Mutations in an antibody Fv designed against the Arf-GAP domain of yeast GCS1

The starting design was an antibody Fv seated against a helix and adjoining loops of the Arf-GAP domain of GCS1, an ADP-ribosylation factor GTPase-activating protein from Saccharomyces cerevisiae. All structures and outcomes were computational predictions, not laboratory measurements.

Target sequence: RRRLLQLQKIGANKKCMDCGAPNPQWATPKFGAFICLECAGIHRGLGVHISFVRSITMDQFKPEELLRMEKGGNEPLTEWFKSHNIDLSLPQKVKYDNPVAEDYKEKLTCLCEDRVF

Starting design: VH: QVQLVESGGGVVRPGRSLRLSCAASGFTFSKYFMNWVRQAPGKGLEWVAYIFNDPDLTYYRDSVKGRFTISRDDSKNTLYLQMNSLRTEDTAVYYCARDLSPIGSPSFNNNAMDVWGLGTTVTVSS VL: DIVMTQSPLSLSVTPGEPASISCRSSQSLVESDGDNYVDWYLQKPGHSPQLLIYLASNRASGVPDRFSGSGSGTEYTLKISRVEAEDVGVYYCMQSLKKPFTFGQGTKLEIK

Predicted complex (target, then binder):
């Protein structure tokens, strides 16, 4: 979708949220983050209750998933983890499966629904 | 053409070890997540362990955690299950099973197991 | 752990008649992506399991269209529109939402 292509060009979204690889072509809508193929494989393996993935070029995003990408992004997620003492170098299995990560998903839902978190 | 073949089962006493192998062919093994599933005699299916395409990432059912190690060698297209400190309740037919979707396929967020091996029998008895 | 409960545990069917197997989960298996994380397997006598249905309603490759799956939330059903002799075996549902993946206890289907 054209909107996702525009979002990919914004700042931190130009590099994979997890490994820094350039031009991520995958997304994890629950976290509103852009990730590379290799990291997308890891996210998918965590279990869909933690994270699921979409290909920016091959998958069709639901309107609510697209909104999460618009309201989120790699920079807000990075700032959230840092401000809540989550070491960004942790394995994805630990970094995304914890109460801080769950709270971020709820915060992003609230943003998408125009609700106070 | 797509095939999984387990080996390494046998009869052992409690406390001993066995290593199971699962030889894969007919698909790009390195792109698939893999499972071990077991079935005790006359009983239902029980999921045991899961390994990502990244061999450092694994999950286990609680009853085998610390005793069993799932691993893979992508250069040999082979999945392994190292079973240590075996107990009588580990007696079962062990199946390897392929996750349905390879990494990078469109709309892949499920963990259904589409290809299963024939199984290898592990009997733990005194 | 998510508990999967099947009913009936045993089913005897006349060839050509329909069959229905239920699976209930201890918590919802619907995820925010809109999918229902239940899969169905058949284990024929003397064979390894084979995938029939994934994500509640999708037939796996090569599975006849007489097999169908439905359900949402905590209630799921596998239906066979016309049972054939080769359908004999034990049917399992499995949840794939959350690890550890868990199976129902199985439903044995026999021919009358």
């Amino acid at each position: 979708r054209r909107r996702l292509l525009q979002l990919q060009k914004i700042g931190a979204n130009k590099k994979c949220m997890d490994c820094g690889a350039p031009n991520p072509q995958w997304a994890t809508p629950k976290f509103g983050a852009f990730i590379c193929l290799e990291c997308a494989g890891i996210h998918r393996g965590l279990g869909v209750h933690i994270s699921f993935v979409r290909s920016i070029t091959m998958d069709q995003f639901k309107p609510e998933e697209l909104l999460r990408m618009e309201k989120g992004g790699n920079e807000p997620l990075t700032e959230w983890f840092k401000s809540h003492n989550i070491d960004l170098s942790l394995p994805q299995k630990v970094k995304y499966d914890n109460p801080v990560a769950e709270d971020y998903k709820e915060k992003l839902t609230c943003l998408c629904e125009d609700r106070v978190f | 053409q797509v095939q999984l073949v387990e080996s390494g089962g046998g009869v052992v006493r409690p406390g001993r070890s066995l290593r199971l192998s699962c030889a894969a062919s007919g698909f790009t093994f390195s792109k698939y997540f893999m499972n071990w599933v077991r079935q005790a005699p006359g009983k239902g299916l029980e999921w045991v362990a899961y390994i990502f395409n990244d061999p450092d990432l694994t999950y286990y059912r609680d009853s085998v955690k610390g005793r069993f190690t799932i691993s893979r060698d992508d250069s040999k297209n082979t999945l392994y299950l190292q079973m240590n400190s075996l107990r009588t309740e580990d007696t079962a037919v062990y199946y390897c099973a392929r996750d349905l979707s390879p990494i990078g396929s469109p709309s892949f967020n499920n963990n259904a197991m589409d290809v299963w091996g024939l199984g290898t029998t592990v009997t733990v008895s005194s | 752990d998510i508990v999967m409960t099947q009913s009936p545990l045993s089913l005897s069917v006349t060839p050509g008649e329909p069959a229905s197997i239920s699976c209930r989960s201890s918590q919802s298996l619907v995820e925010s992506d809109g999918d229902n994380y239940v899969d169905w397997y058949l284990q024929k006598p003397g064979h390894s399991p084979q995938l029939l249905i994934y994500l509640a309603s999708n037939r796996a490759s090569g599975v006849p269209d007489r097999f169908s799956g439905s359900g949402s939330g905590t209630e799921y059903t596998l239906k066979i529109s016309r049972v054939e002799a080769e359908d004999v075996g034990v049917y399992y549902c499995m949840q794939s939402l959350k690890k550890p993946f868990t199976f129902g206890q199985g439903t044995k289907l026999e021919i009358k």

Numbering is sequential along each chain and follows no antibody scheme. Antibody residues are marked VH or VL; unmarked residues belong to the target.

CDR-H3 surrounded target R44, with a salt bridge from VH D99, packing from VH F108, and backbone hydrogen bonds from VH S101 and VH N110. VH F33, VH F52 and VH L57 covered the helix between G41 and L46. The light chain lay against V48 and H49, and VL E31 paired with K30. Each variant was built from and compared with the best design so far, called the parent.

(1) VH L57E with VH S101Y left predicted binding essentially unchanged, and the parent was kept. The glutamate gave up leucine's packing against I42 and only grazed K93, while the tyrosine lost the backbone hydrogen bond to R44. New bonds from VH Y50 and VL K99 to the target backbone may have compensated.

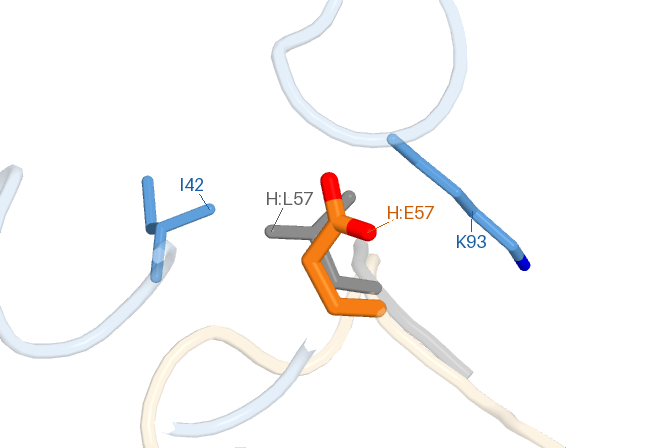
VH L57E near I42 and K93, with the old side chain gray, the new one orange and target residues blue. In every panel, a dashed line is a polar contact in that particular model; the discussion ignores those that don't recur across predictions.

(2) VH S101W, VH F108W and VL S32E together reduced predicted binding. VH F108 had rested against W26, R44 and V53, and VL S32 had made only marginal contact. Two tryptophans may have crowded the space around R44, but the variant could not be placed reliably enough to tell.

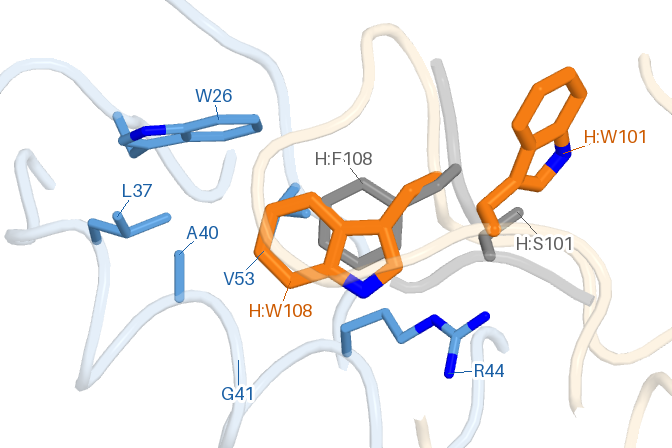
VH F108W and VH S101W, with target residues including W26, R44 and V53.

(3) VH F33S with VH F52Y was predicted to be harmless but offered no gain, and was not retained. Serine lost the ring's packing on G41, R44 and G45. Tyrosine kept I42 and exchanged G45 and L46 for G41. VH P55 and VH L57 picked up I42 and G45, respectively, suggesting that neighbors could share the job of covering this helix.

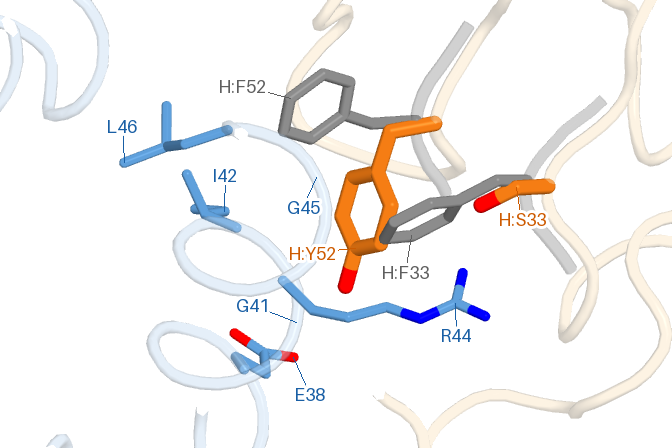
VH F52Y and VH F33S, with target residues including G41, I42, R44 and G45.

(4) Predicted binding was about the same after VH F52N, VH G104F and VH N109Y, so the parent stayed. Asparagine largely withdrew from the helix, while the new phenylalanine reached L37. Tyrosine traded packing on target F52 and a bond to the V53 backbone for packing on R44 and V48 and a bond to the R44 backbone. These gains and losses plausibly balanced.

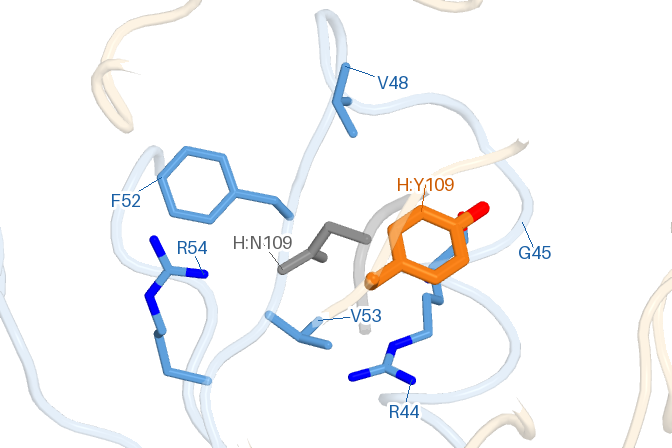
VH N109Y, with target residues including R44, V48, F52 and V53.

(5) The variant carrying VH F33G and VH D99Q was predicted to bind far worse. It removed both a ring that had lain against R44 and the negative charge that had paired with it. Losing the two together may have been too costly, although no dependable structure showed the consequences.

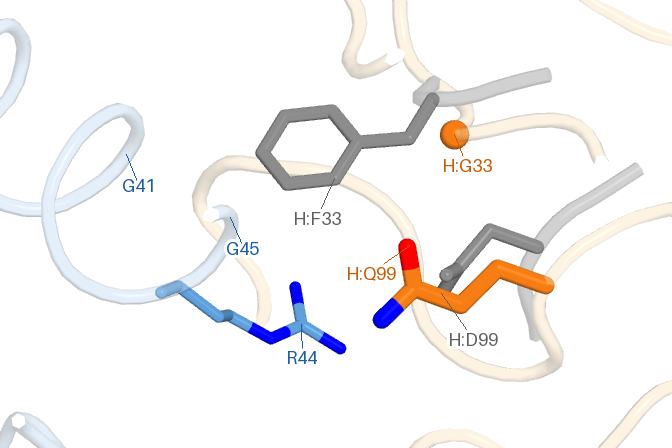
VH F33G and VH D99Q, with target G41, R44 and G45.

(6) VH S105M with VL K98F was predicted to be harmful. The serine had only brushed W26, whereas the lysine had packed against H49. Both replacements were hydrophobic, but their placement was uncertain, and the contacts did not explain the decline.

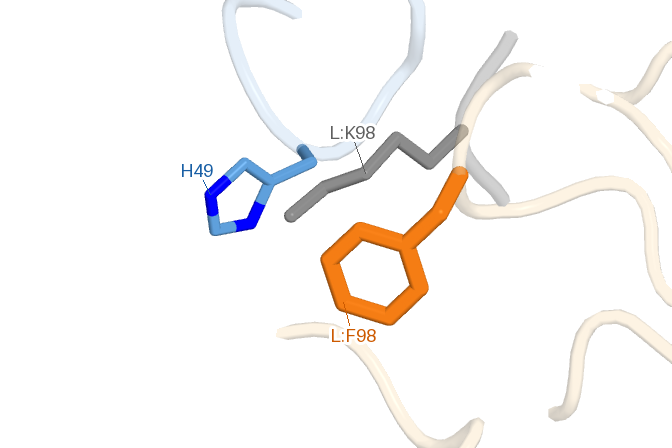
VL K98F, with target H49.

(7) VH I103L with VL V30L improved predicted binding, and this variant became the parent. Leucine, which branches farther from the backbone than isoleucine, moved the packing of VH 103 from G41 to L37, plausibly a better hydrophobic partner. VH Y50 lost its hydrogen bond to R44. VL 30 made no consistent target contact before or after, so the VH mutation seemed the likelier cause, though it was not isolated.

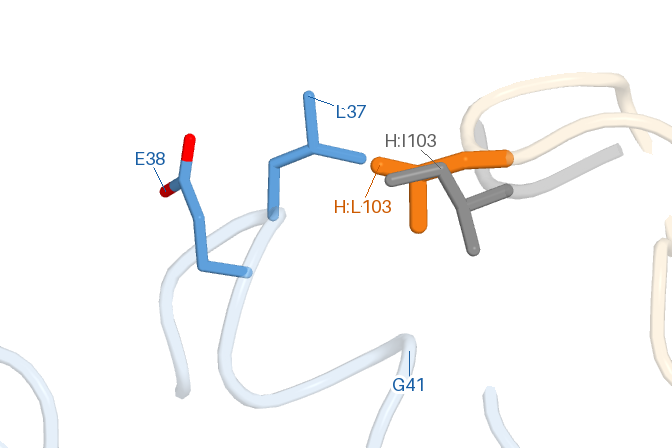
VH I103L, with target L37, E38 and G41.

(8) The reversion VH L103I, combined with VH F108V, left predicted binding about unchanged and was not adopted. Isoleucine contacted E38 and G41 instead of L37. Valine merely skimmed R44, where phenylalanine had spanned W26, A40, G41, R44 and V53. The large ring therefore appeared dispensable, perhaps helped by a new backbone hydrogen bond from VH P102 to R44.

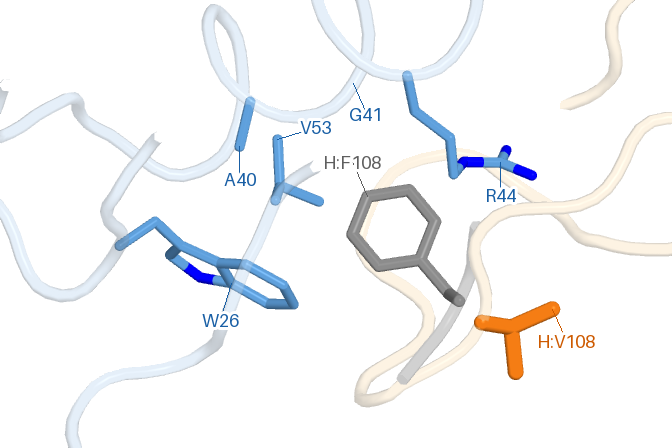
VH F108V, with target W26, A40, G41, R44 and V53.

(9) With VH S101Q, VH P106W and VH F108W, predicted binding was greatly reduced. The serine had lain at the edge of R44, the proline against M58, and the phenylalanine among W26, R44 and V53. No reliable arrangement emerged for their larger replacements. Crowding by VH F108W, shared with variant 2, was one possible cause.

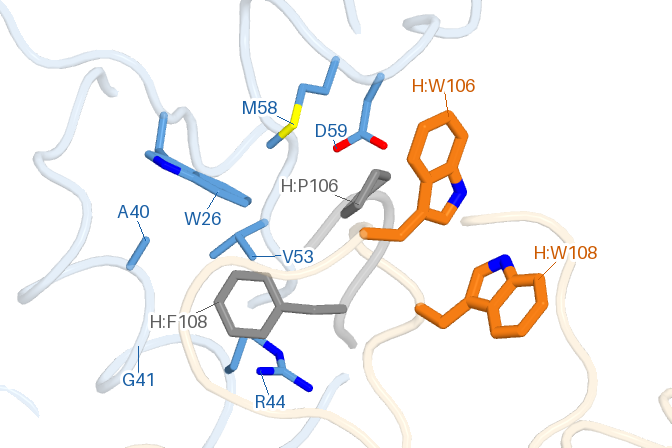
VH F108W and VH P106W, with target residues including W26, R44 and M58.

(10) VH F33Y, VH T58Q and VH N109W were together predicted to be very harmful. In the parent, VH F33 had covered G41 and R44, the VH T58 backbone had bonded to K93, and VH N109 had bonded to the V53 backbone. Tryptophan may have fitted that last, polar site poorly, but the modelled complex was too uncertain to assign blame.

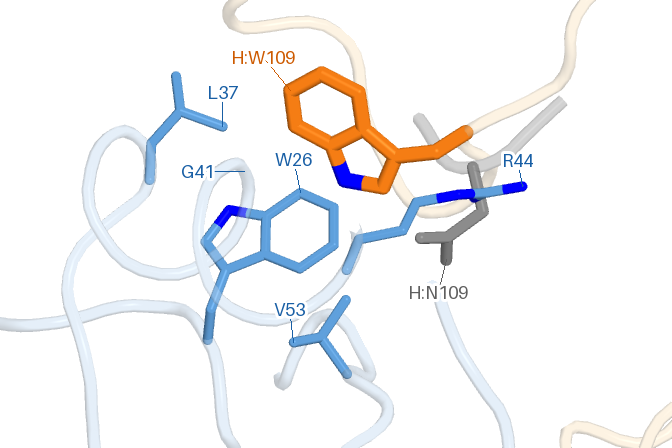
VH N109W, with the old binder overlaid on the new pose and target W26, L37, G41, R44 and V53.

(11) VH D54N, VH S101V and VH F108L slightly improved predicted binding, and all were carried forward. Leucine preserved packing on W26, R44 and V53 with less bulk. The valine backbone hydrogen-bonded to R44, which serine had only grazed in this parent. Asparagine edged toward I42, a hydrophobic neighbor that might accept a neutral amide more readily than a carboxylate.

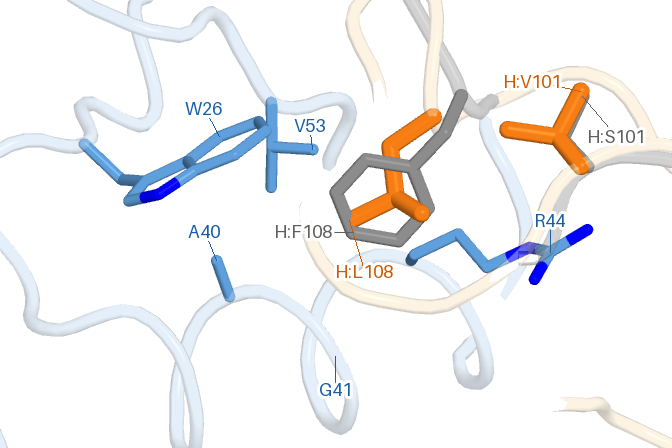
VH F108L and VH S101V, with target residues including W26, R44 and V53.

(12) VH D99S, VH L103I and VH L108V made little difference to predicted binding, and the parent remained. The R44 salt bridge disappeared, as did close packing at VH 103 and VH 108. New hydrogen bonds from VH Y50, VH P102 and VL K99 may have offset these losses. The result suggested that losing the salt bridge was not enough to explain variant 5.

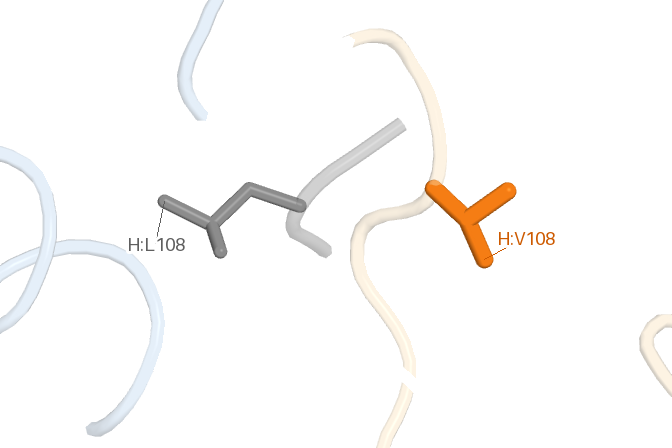
VH L108V, with the old binder overlaid on the new pose and no target residue near enough to draw.

(13) The combination of VH G104H, VH N109P and VH N111F was predicted to bind much worse. VH N109 had packed against target V48 and F52 and bonded to the V53 backbone, while the other two positions had made only light contact. Proline cannot donate a hydrogen bond, and adding it while removing a glycine may have distorted CDR-H3. The new contacts could not be established.

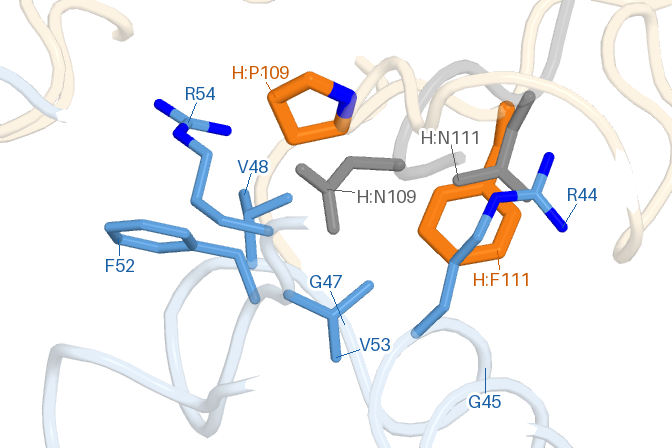
VH N109P and VH N111F, with target residues including R44, V48, F52 and V53.

(14) With VH F52T, VH S107G and VH N110S, predicted binding was greatly improved, giving a new parent. Threonine relinquished the ring's packing on I42 and G45, while VH Y50 and VH L57 closed onto G45, the tyrosine also bonding to its backbone. Because glycine leaves the helix backbone exposed, a smaller residue may have let these neighbors approach it. VH 107 and VH 110 kept their backbone bonds to D59 and R44, respectively. No single mutation could be credited, and shrinking VH 52 had brought no net gain in variant 4.

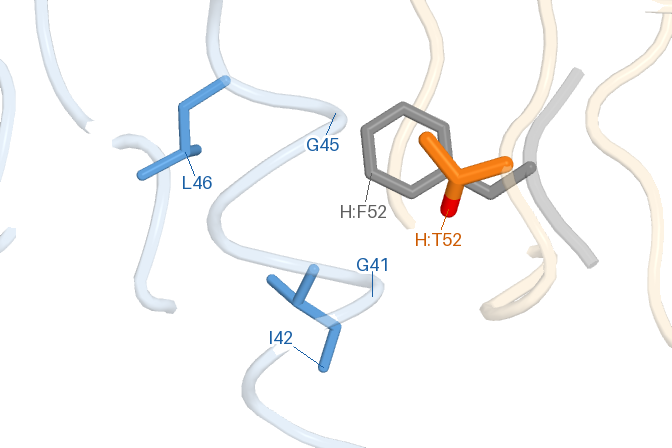
VH F52T, with target G41, I42, G45 and L46.

(15) VH L103P with VL K98R sharply reduced predicted binding. Arginine maintained lysine's contact with H49, but proline sat against G41 instead of L37. VH Y50 and VH L57 also lost packing on the helix, although other CDR-H2 residues gained contacts. Since isoleucine had left L37 without a net penalty in variants 8 and 12, proline's backbone constraint was a plausible contributor.

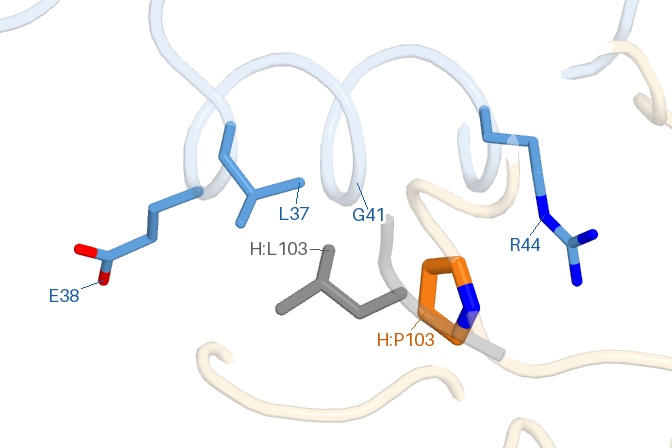
VH L103P, with target L37, E38, G41 and R44.

(16) The variant with VH F33T, VH N54L and VH Y59V was predicted to bind worse. All three positions lost packing: VH 33 on R44 and G45, VH 54 on I42, and VH 59 on K93. VH L57 also slipped off I42 and L46. A small residue at VH 33 had been tolerated in variant 3, so the cost may have been cumulative.

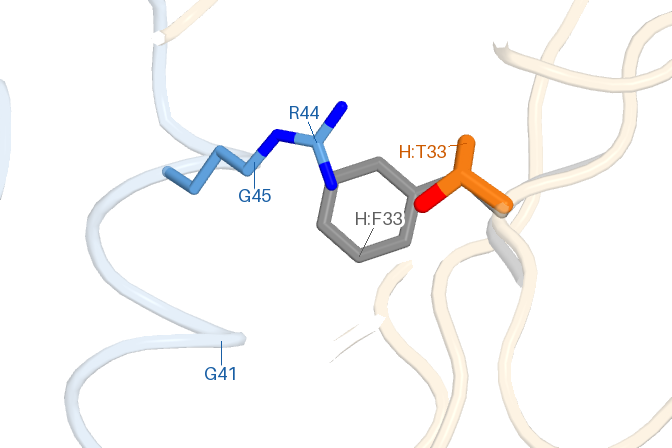
VH F33T, with target G41, R44 and G45.

(17) Predicted binding fell steeply with VH F33Y and VL Y37N. The new tyrosine kept its packing and added a hydrogen bond to the G41 backbone, whereas the shorter asparagine scarcely reached V48. VH Y50 lost its hold on G45, and VL K99 its bond to L46. These losses apparently outweighed the added bond.

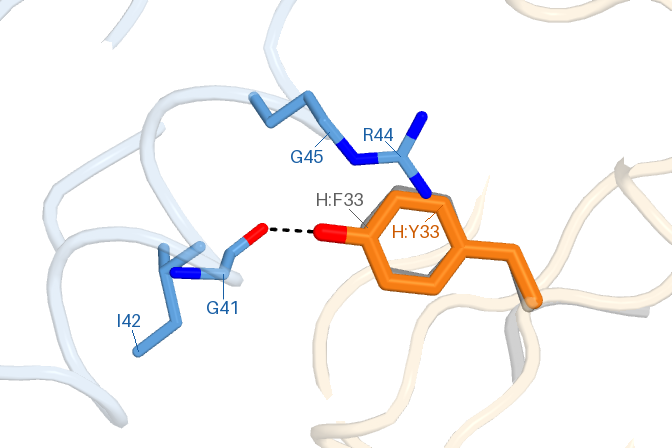
VH F33Y, with target G41, I42, R44 and G45.

(18) VH P106Y, VL G34E and VL K99Y were jointly predicted to be strongly harmful. VH 106 still packed against M58. The glutamate gained a salt bridge to K62 but approached the like charge of E64. Tyrosine at VL 99 kept the bond to the G45 backbone and lost that to L46, while VH Y50 released G45 and VH S110 its bond to R44. Repulsion and lost backbone bonds may both have contributed.

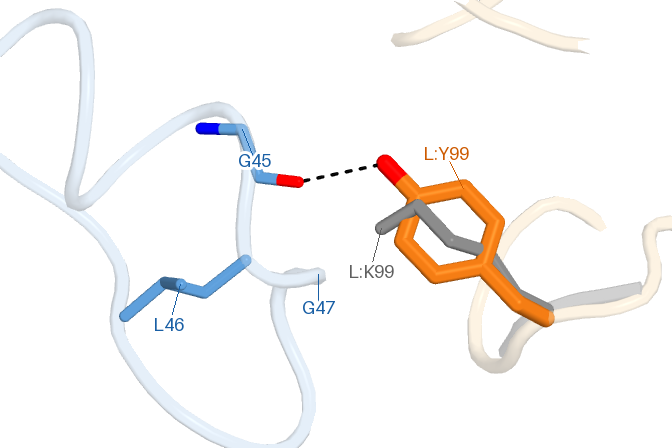
VL K99Y, with target G45, L46 and G47.

Variant 14 was the best design overall, with a confidently modelled interface and far better predicted binding than the start. It carried F52T, D54N, S101V, I103L, S107G, F108L and N110S in VH, and V30L in VL.

Final design: VH: QVQLVESGGGVVRPGRSLRLSCAASGFTFSKYFMNWVRQAPGKGLEWVAYITNNPDLTYYRDSVKGRFTISRDDSKNTLYLQMNSLRTEDTAVYYCARDLVPLGSPGLNSNAMDVWGLGTTVTVSS VL: DIVMTQSPLSLSVTPGEPASISCRSSQSLLESDGDNYVDWYLQKPGHSPQLLIYLASNRASGVPDRFSGSGSGTEYTLKISRVEAEDVGVYYCMQSLKKPFTFGQGTKLEIK

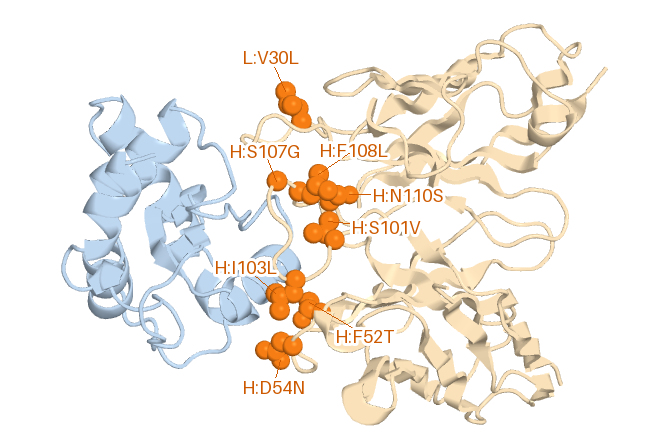
The final complex, with the target pale blue, the binder pale orange and side chains differing from the start as orange spheres.

The predictions favored a close fit around target R44 and the exposed backbone at G45 and L46. R44 was held by the ring of VH F33, the backbones of VH V101 and VH S110, and the acidic VH D99, although the ring and the acid each proved replaceable in one combination. Tyrosine at VH 50 and lysine at VL 99 supplied hydrogen bonds to the target backbone, and loss of VH Y50 packing on G45 accompanied every large decline from the best design.

Around that center, the preferred design had leucines at VH 57 and VH 103 for the helix's hydrophobic side chains, tyrosines at VH 59 and VL 37 against K93 and V48, and an acid at VL 31 for K30. Asparagine at VH 109 suited the V53 backbone. Small residues at VH 52, VH 107 and VH 110 were favored as a group, and leucine sufficed at VH 108. The predictions disfavored combinations that introduced tryptophan or proline into CDR-H3, tyrosine at VH 33, or aromatic rings at VL 98 or VL 99, as well as removing the VH 33 ring and VH 99 charge together. Because every variant combined mutations, these single-position preferences remained inferences.